# Side-chain substitutions in a minibinder against an ANTAR domain-containing protein

A tyrosine stood among the leucines and alanines of a largely helical site on the target, an ANTAR domain-containing protein from *Nocardioides*. An 87-residue minibinder met this surface with its first and third helices. All structures and binding outcomes described here were computed, not measured.

Target sequence: MSADAEPERSAREAALQDLAASAASTVPGADAVSITVRRDRSSMQTLAATAALAERADRLQYEFQEGPCYEAVTDNRFVLVNDLTAAVQYPRYAPRAVELGIGAQAAVQLLHDGENAGLNMYASTAGAFDRATVQIAELFASHAATLLGYAVQVEQLSEALQARTDIGMAVGMVMERYQLDRERAFAFLVRLSNNRNVKLRVLARQLIDGTFEGGTHDRP

Starting binder sequence: MALLRMLLRGIARAMKSEDPEEVLEELEERAEESEEETQELEEEVEEAGDDSEDARAAVAIKRLERKGKRLQVKIARELIEYFKRRR

Predicted complex (target, then binder):
Amino acid sequence: MSADAEPERSAREAALQDLAASAASTVPGADAVSITVRRDRSSMQTLAATAALAERADRLQYEFQEGPCYEAVTDNRFVLVNDLTAAVQYPRYAPRAVELGIGAQAAVQLLHDGENAGLNMYASTAGAFDRATVQIAELFASHAATLLGYAVQVEQLSEALQARTDIGMAVGMVMERYQLDRERAFAFLVRLSNNRNVKLRVLARQLIDGTFEGGTHDRP
Amino acid sequence: MALLRMLLRGIARAMKSEDPEEVLEELEERAEESEEETQELEEEVEEAGDDSEDARAAVAIKRLERKGKRLQVKIARELIEYFKRRR
């Protein structure tokens, strides 16, 4: 299992949760919000949700391939259903959504990193989303995906930069301790990394923090 | 996601404030500071002739932070204007 692949995914997941929470606090009438993504033609996934209700509603729409959430990521930029009890266009989804306590729903397309994603808003009260509310949600979604993209890129670049900075510091420590030039000190760290099966950046962090434990086999 | 959380909180604060225009001015001032910091870093890297991957990453980070703060201001302004017209 590669721990290095999880930091980017975890950072994106945390950012999407922050975005969903912000949408719920910004858009009037939204009782729950989720963010979904289309993985491929037949695969959709909820990436963030402010409540279990939203996750359950999202899943029904995936299963039936029907509903505002499904349409927002496949066909339409914007979908509003202000009375699910009257939504005859969703004959399988709408009755189940009403059973969950959902009266109104809106979904707005959210383009993120070239992927089709959707911002989904759920309200228990029918009529909760007037036209102005949906315009606010669309304005928010159209810019929030861009903010998210910037933030994810900053996190990725910052982590890469920190890793290289740590490695450079560790090289300097090895240069001083063993009287090696830069190239030989780096080669020593690479050899240590390989012999210990420890990622180079982790080894560097250990040396910097003073938590590295060397052995007699760890010689230049 | 410290950047995203900070940007989103600024927008939310503007929306909840008794004086949204004052909060907007604060956000604009921070965006101006970010413009200056980005320009200063770009000049330092160019003058040093530093073409390293680290220098490019540092500049890219500053440029993205600048873009984020510019967009934060745009979003806050648009939302404030929208709510004014609705009232």

Each round made one substitution in the running best, initially the starting binder, and only improvements were carried forward.

## Round 1: Leu7Asp

Leu7, in the binder's first helix, grazed target Leu147. Modelling of Leu7Asp indicated impaired binding. The aspartate held no stable contact, and neighbouring contacts shifted, with binder Leu4 losing Leu147. A charge probably suited this nonpolar surface poorly.

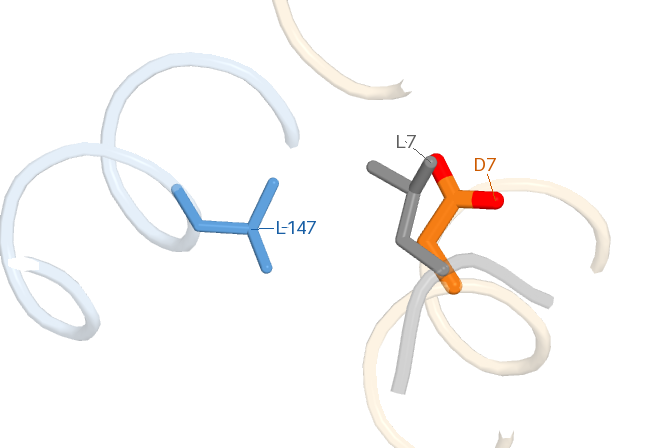
Leu7Asp beside target Leu147, with the old side chain gray, the new one orange and target residues blue. In every panel, a dashed line is a polar contact in that particular model; the text counts only contacts that most of the models share.

## Round 2: Lys67Tyr

Lys67, in the binder's third helix, lay against the target's tyrosine, Tyr150. Lys67Tyr yielded a binder predicted to grip far less firmly than the running best. The complex could not be modelled reliably, leaving poor accommodation of the ring a conjecture.

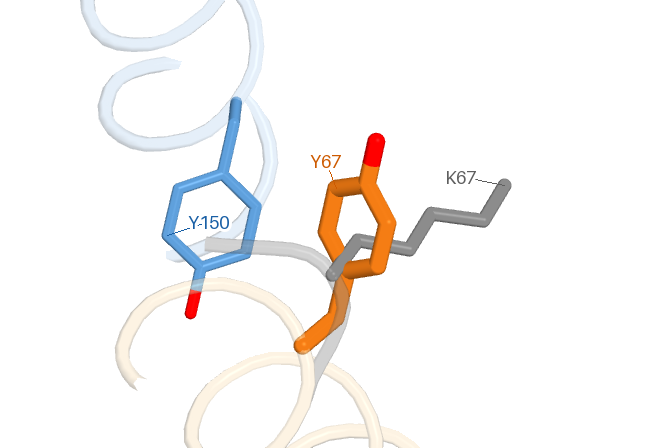
Lys67Tyr beside target Tyr150.

## Round 3: Gly68Ser

The adjacent binder residue, Gly68, only brushed target Leu147 and Tyr150. For predicted binding, Gly68Ser was roughly neutral. Serine rested against Tyr150, suggesting room for a small side chain but little reward.

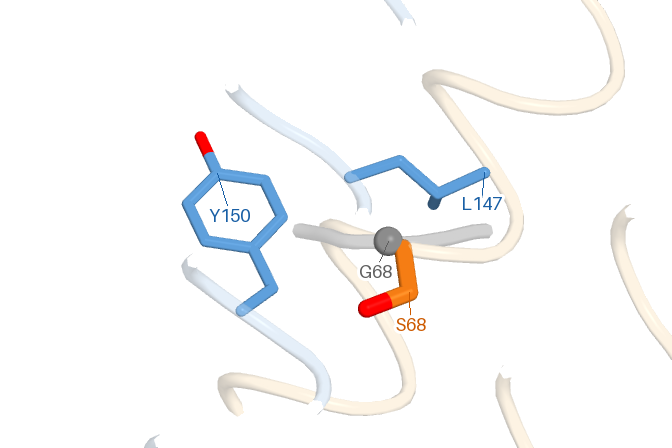
Gly68Ser with target Leu147 and Tyr150.

## Round 4: Arg86Met

Near the binder's C-terminus, Arg86 formed a salt bridge with target Asp130 and touched Ala132. Arg86Met registered as making little difference to computed affinity. Methionine kept Ala132 without the bridge, so that charge pair may have contributed little.

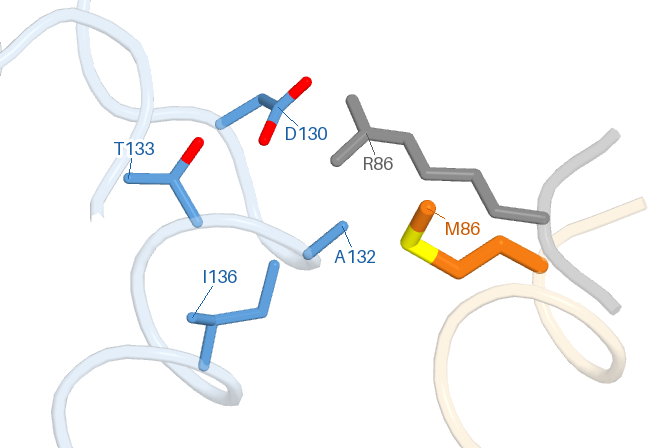
Arg86Met with target Asp130, Ala132, Thr133 and Ile136.

## Round 5: Leu64Phe

Leu64, in the binder's third helix, nestled against target Tyr150, Gln153 and Val154. The prediction for Leu64Phe was essentially unaltered binding. The ring exchanged Val154 for Leu157 while binder Glu65 picked up Val154, apparently an even trade.

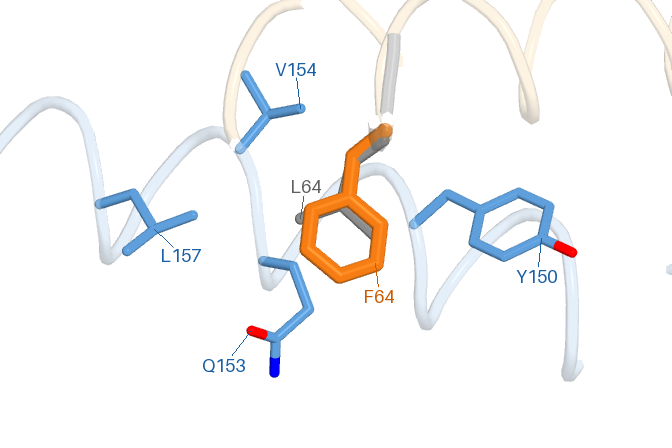
Leu64Phe with target Tyr150, Gln153, Val154 and Leu157.

## Round 6: Lys67Leu

Lys67Leu replaced the binder lysine lying along target Tyr150 with a branched, uncharged residue. This binder was expected to hold less firmly than the running best. Leucine still met Tyr150, so the contacts did not explain the loss; lysine's charge or flexibility may have mattered.

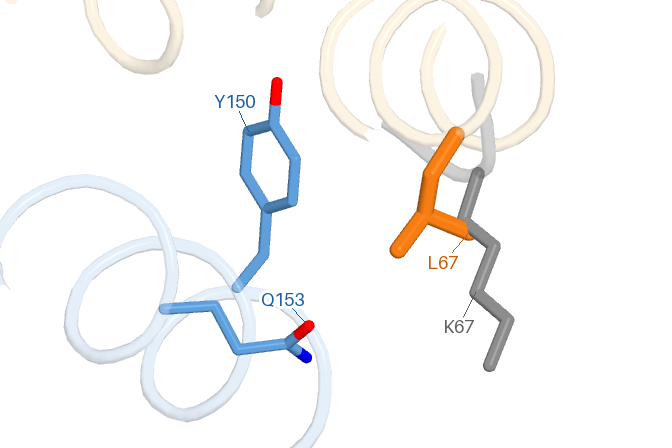
Lys67Leu with target Tyr150 and Gln153.

## Round 7: Ile11Thr

Ile11, in the binder's first helix, made marginal contact with target Leu147. In terms of modelled binding, Ile11Thr was detrimental. Threonine had no persistent target contact, and being smaller and more polar, it perhaps supported the nearby hydrophobic packing less well.

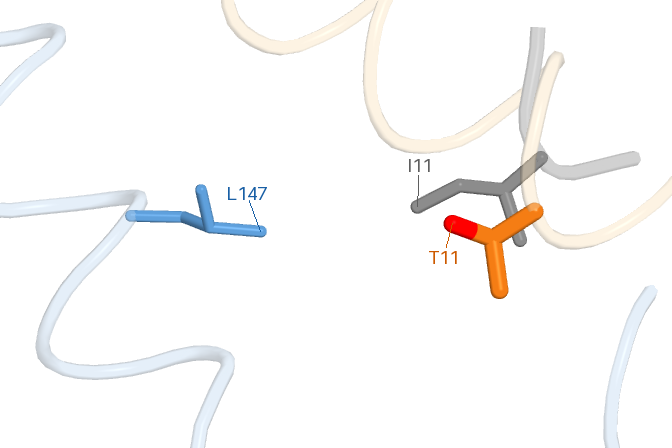
Ile11Thr beside target Leu147.

## Round 8: Leu4Pro

Leu4, early in the binder's first helix, sat among target Ala15, Leu147, Leu148 and Ala151. Leu4Pro was flagged for a large loss of predicted affinity. No dependable binding arrangement emerged. Proline presumably filled this hydrophobic patch poorly and may also have distorted the helix.

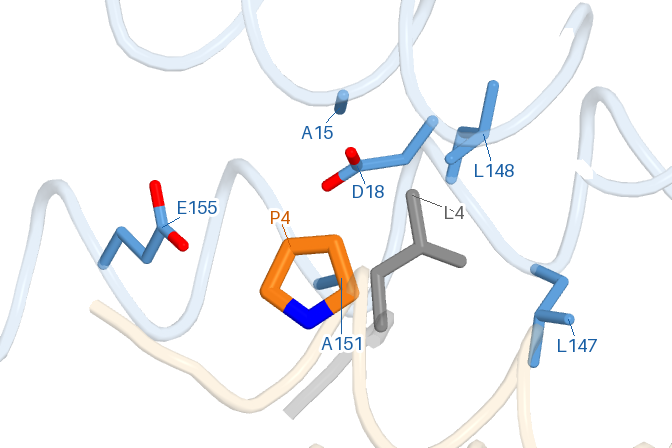
Leu4Pro with target Ala15, Asp18, Leu147, Leu148, Ala151 and Glu155.

## Round 9: Leu64Val

Leu64Val shortened the binder side chain facing target Tyr150, Gln153 and Val154. The calculations returned impaired binding. Valine kept those partners, and binder Ala60 gained target Leu157, so the contacts offered no clear cause. Valine's shorter reach or lower helix propensity could explain why it fared worse than leucine and phenylalanine.

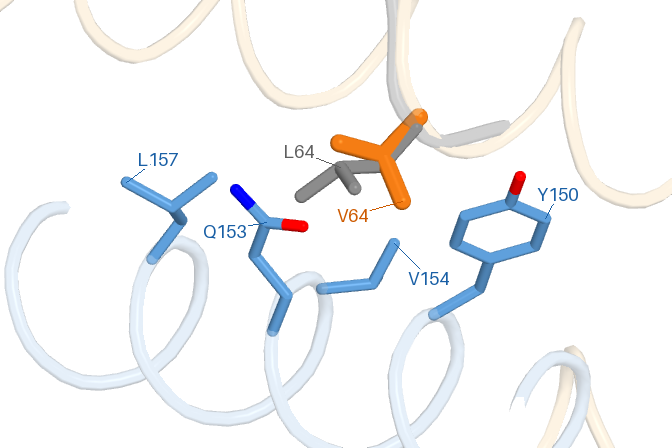
Leu64Val with target Tyr150, Gln153, Val154 and Leu157.

## Round 10: Leu4Lys

Leu4Lys put a long, charged side chain where the binder's leucine met target Ala15, Leu147, Leu148 and Ala151. The predicted grip was far weaker than that of the running best. As with proline, the binder could not be placed with confidence, suggesting that this patch needed a well-fitting nonpolar residue.

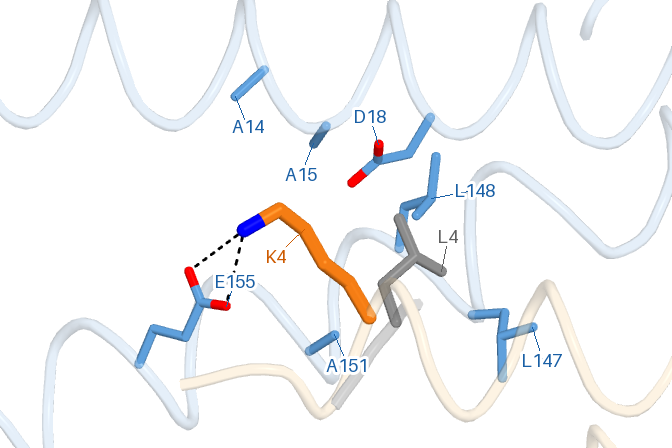
Leu4Lys with target residues including Ala15, Leu147, Leu148 and Ala151.

## Round 11: Leu79Met

Leu79, late in the binder's third helix, touched target Leu139. For predicted binding, Leu79Met was beneficial, and the variant became the running best. Methionine retained Leu139 and reached target Thr26 and Ile136, although binder Lys74 ceased to lean on target His143. The longer, unbranched chain probably spanned a gap that leucine could not.

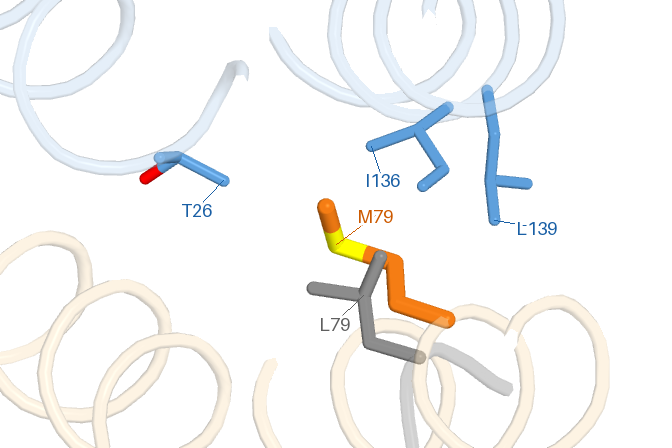
Leu79Met with target Thr26, Ile136 and Leu139.

## Round 12: Lys67His

In the binder now carrying Met79, Lys67His replaced the lysine against target Tyr150. The substitution registered as a large loss of computed affinity. Histidine still touched Tyr150, leaving the cause unclear, though a short, mostly neutral ring would reproduce neither lysine's reach nor its charge.

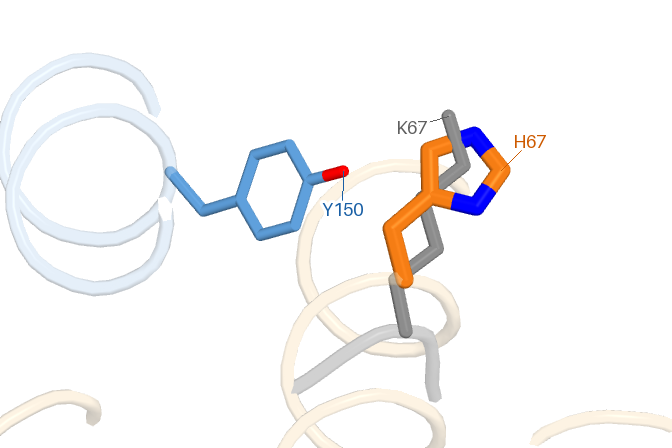
Lys67His beside target Tyr150.

## Round 13: Lys67Val

Lys67Val exchanged the same binder lysine, alongside target Tyr150, for a compact hydrophobic residue. Modelling indicated severely impaired binding. No trustworthy complex was obtained, but the losses with tyrosine, leucine, histidine and valine together suggested a preference for a long, flexible, positive side chain.

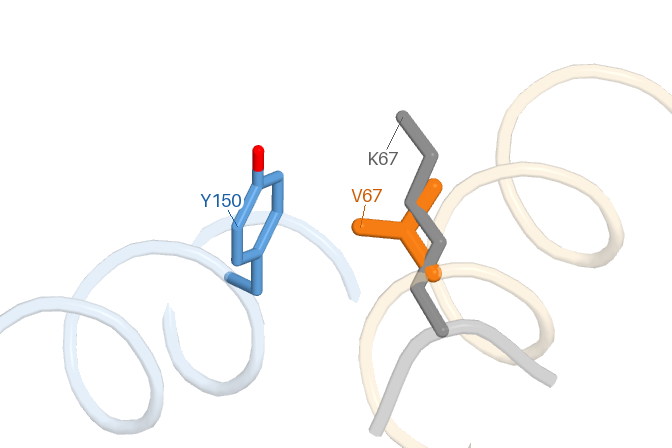
Lys67Val beside target Tyr150.

## Round 14: Phe83Met

Phe83, near the end of the binder's third helix, rested on target Ile136. Phe83Met yielded a binder predicted to grip more firmly than the running best, and it was carried forward. Methionine kept Ile136 and added Pro28 in a target loop, while binder Tyr82 also settled against Ile136. A flexible chain likely followed this surface better than a rigid ring.

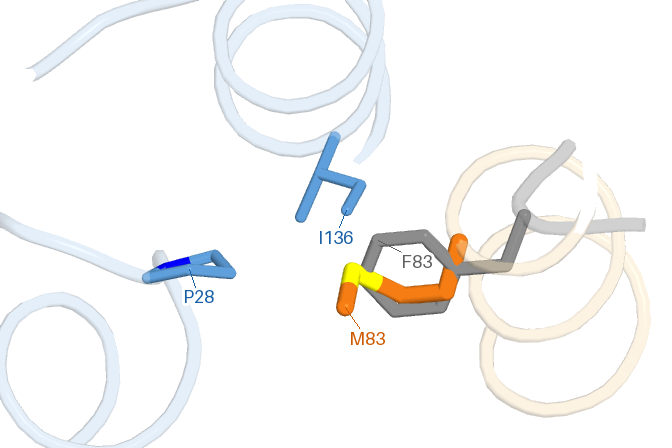
Phe83Met with target Pro28 and Ile136.

## Round 15: Tyr82Ile

In the running best, the neighbouring Tyr82 lay across target Gln135, Ile136 and Leu139. As far as modelled binding went, Tyr82Ile was beneficial, and it joined both methionine substitutions. Isoleucine kept Gln135 and Ile136 and traded Leu139 for Ala132. The trade alone did not explain the gain, but the compact side chain may have fitted more snugly.

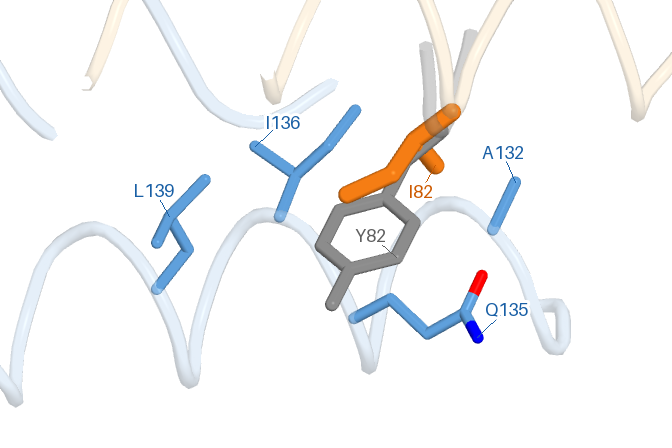
Tyr82Ile with target Ala132, Gln135, Ile136 and Leu139.

## Round 16: Leu8Asp

Leu8, in the binder's first helix, contacted target Asp18, Leu19, Ser22 and Phe140, with a backbone hydrogen bond to Ser22. Leu8Asp was flagged for a steep fall in predicted affinity. Aspartate touched only Ser22, and binder Met1, Ile75 and Met83 also lost interactions. Removing hydrophobic bulk and placing a negative charge near target Asp18 were both plausible causes.

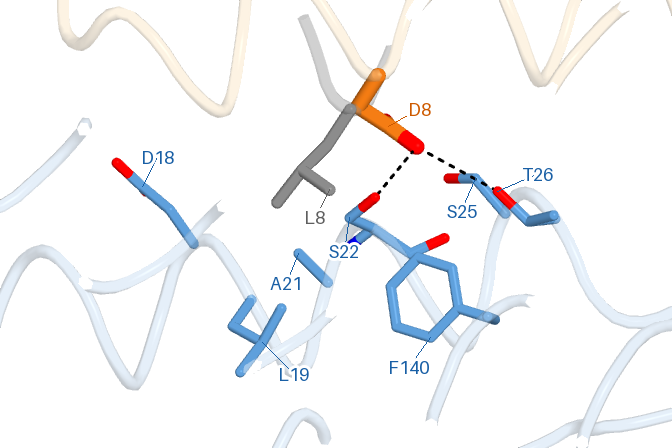
Leu8Asp with target residues including Asp18, Leu19, Ser22 and Phe140.

## Round 17: Met79Val

Binder Met79 by now spanned target Thr26, Ile136, Leu139 and Phe140. The prediction for Met79Val was impaired binding. Valine retained only Ile136, and among other shifts, binder Met83 lost target Pro28. Methionine's advantage over both leucine and valine pointed to reach as the useful property.

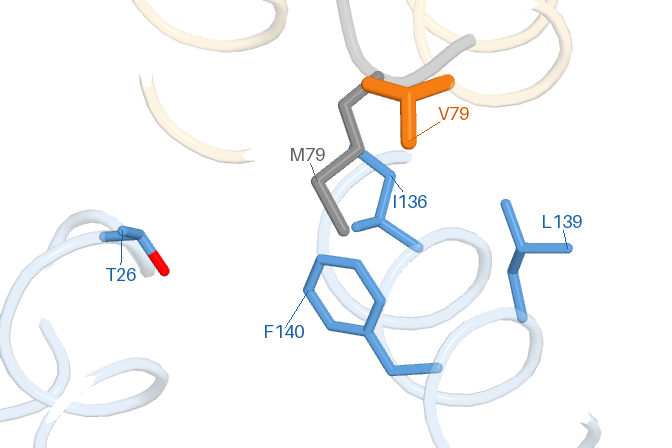
Met79Val with target Thr26, Ile136, Leu139 and Phe140.

## The final design: Leu79Met, Tyr82Ile and Phe83Met

The best design overall combined Leu79Met, Tyr82Ile and Phe83Met. It was predicted to bind far better than the starting binder, and its interface was modelled with confidence.

Final binder sequence: MALLRMLLRGIARAMKSEDPEEVLEELEERAEESEEETQELEEEVEEAGDDSEDARAAVAIKRLERKGKRLQVKIAREMIEIMKRRR

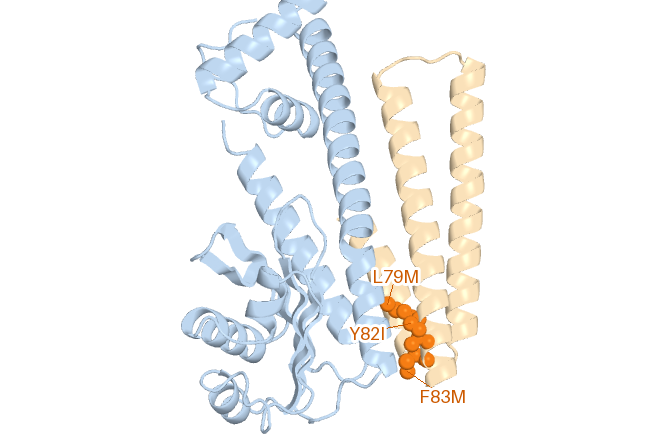
The final complex, with the target pale blue, the binder pale orange and the substituted Met79, Ile82 and Met83 as orange spheres.

## What the predictions favoured

On the binder's first helix, the predictions favoured leucine at position 4, against target Ala15, Leu147 and Leu148, and at position 8, against target Leu19 and Phe140. Nonpolar residues were also preferred at positions 7 and 11, despite their slight contact with the target.

On the third helix, they favoured leucine or phenylalanine at 64 and lysine at 67, both beside target Tyr150. Around target Ile136, where all the gains arose, they preferred flexible methionines at 79 and 83, reaching target Thr26 and Pro28 respectively, and a compact isoleucine at 82. Serine at 68 and methionine at 86 made little difference. Binder Leu71 and Ile75 covered target His143 and Leu147, and salt bridges joined binder Arg5 to target Asp18 and binder Glu53 and Asp54 to target Arg164, but these positions were not varied.

The predictions argued against charge at 4, 7 or 8, proline at 4, threonine at 11, valine at 64 or 79, and rings or branched hydrophobic residues in place of Lys67.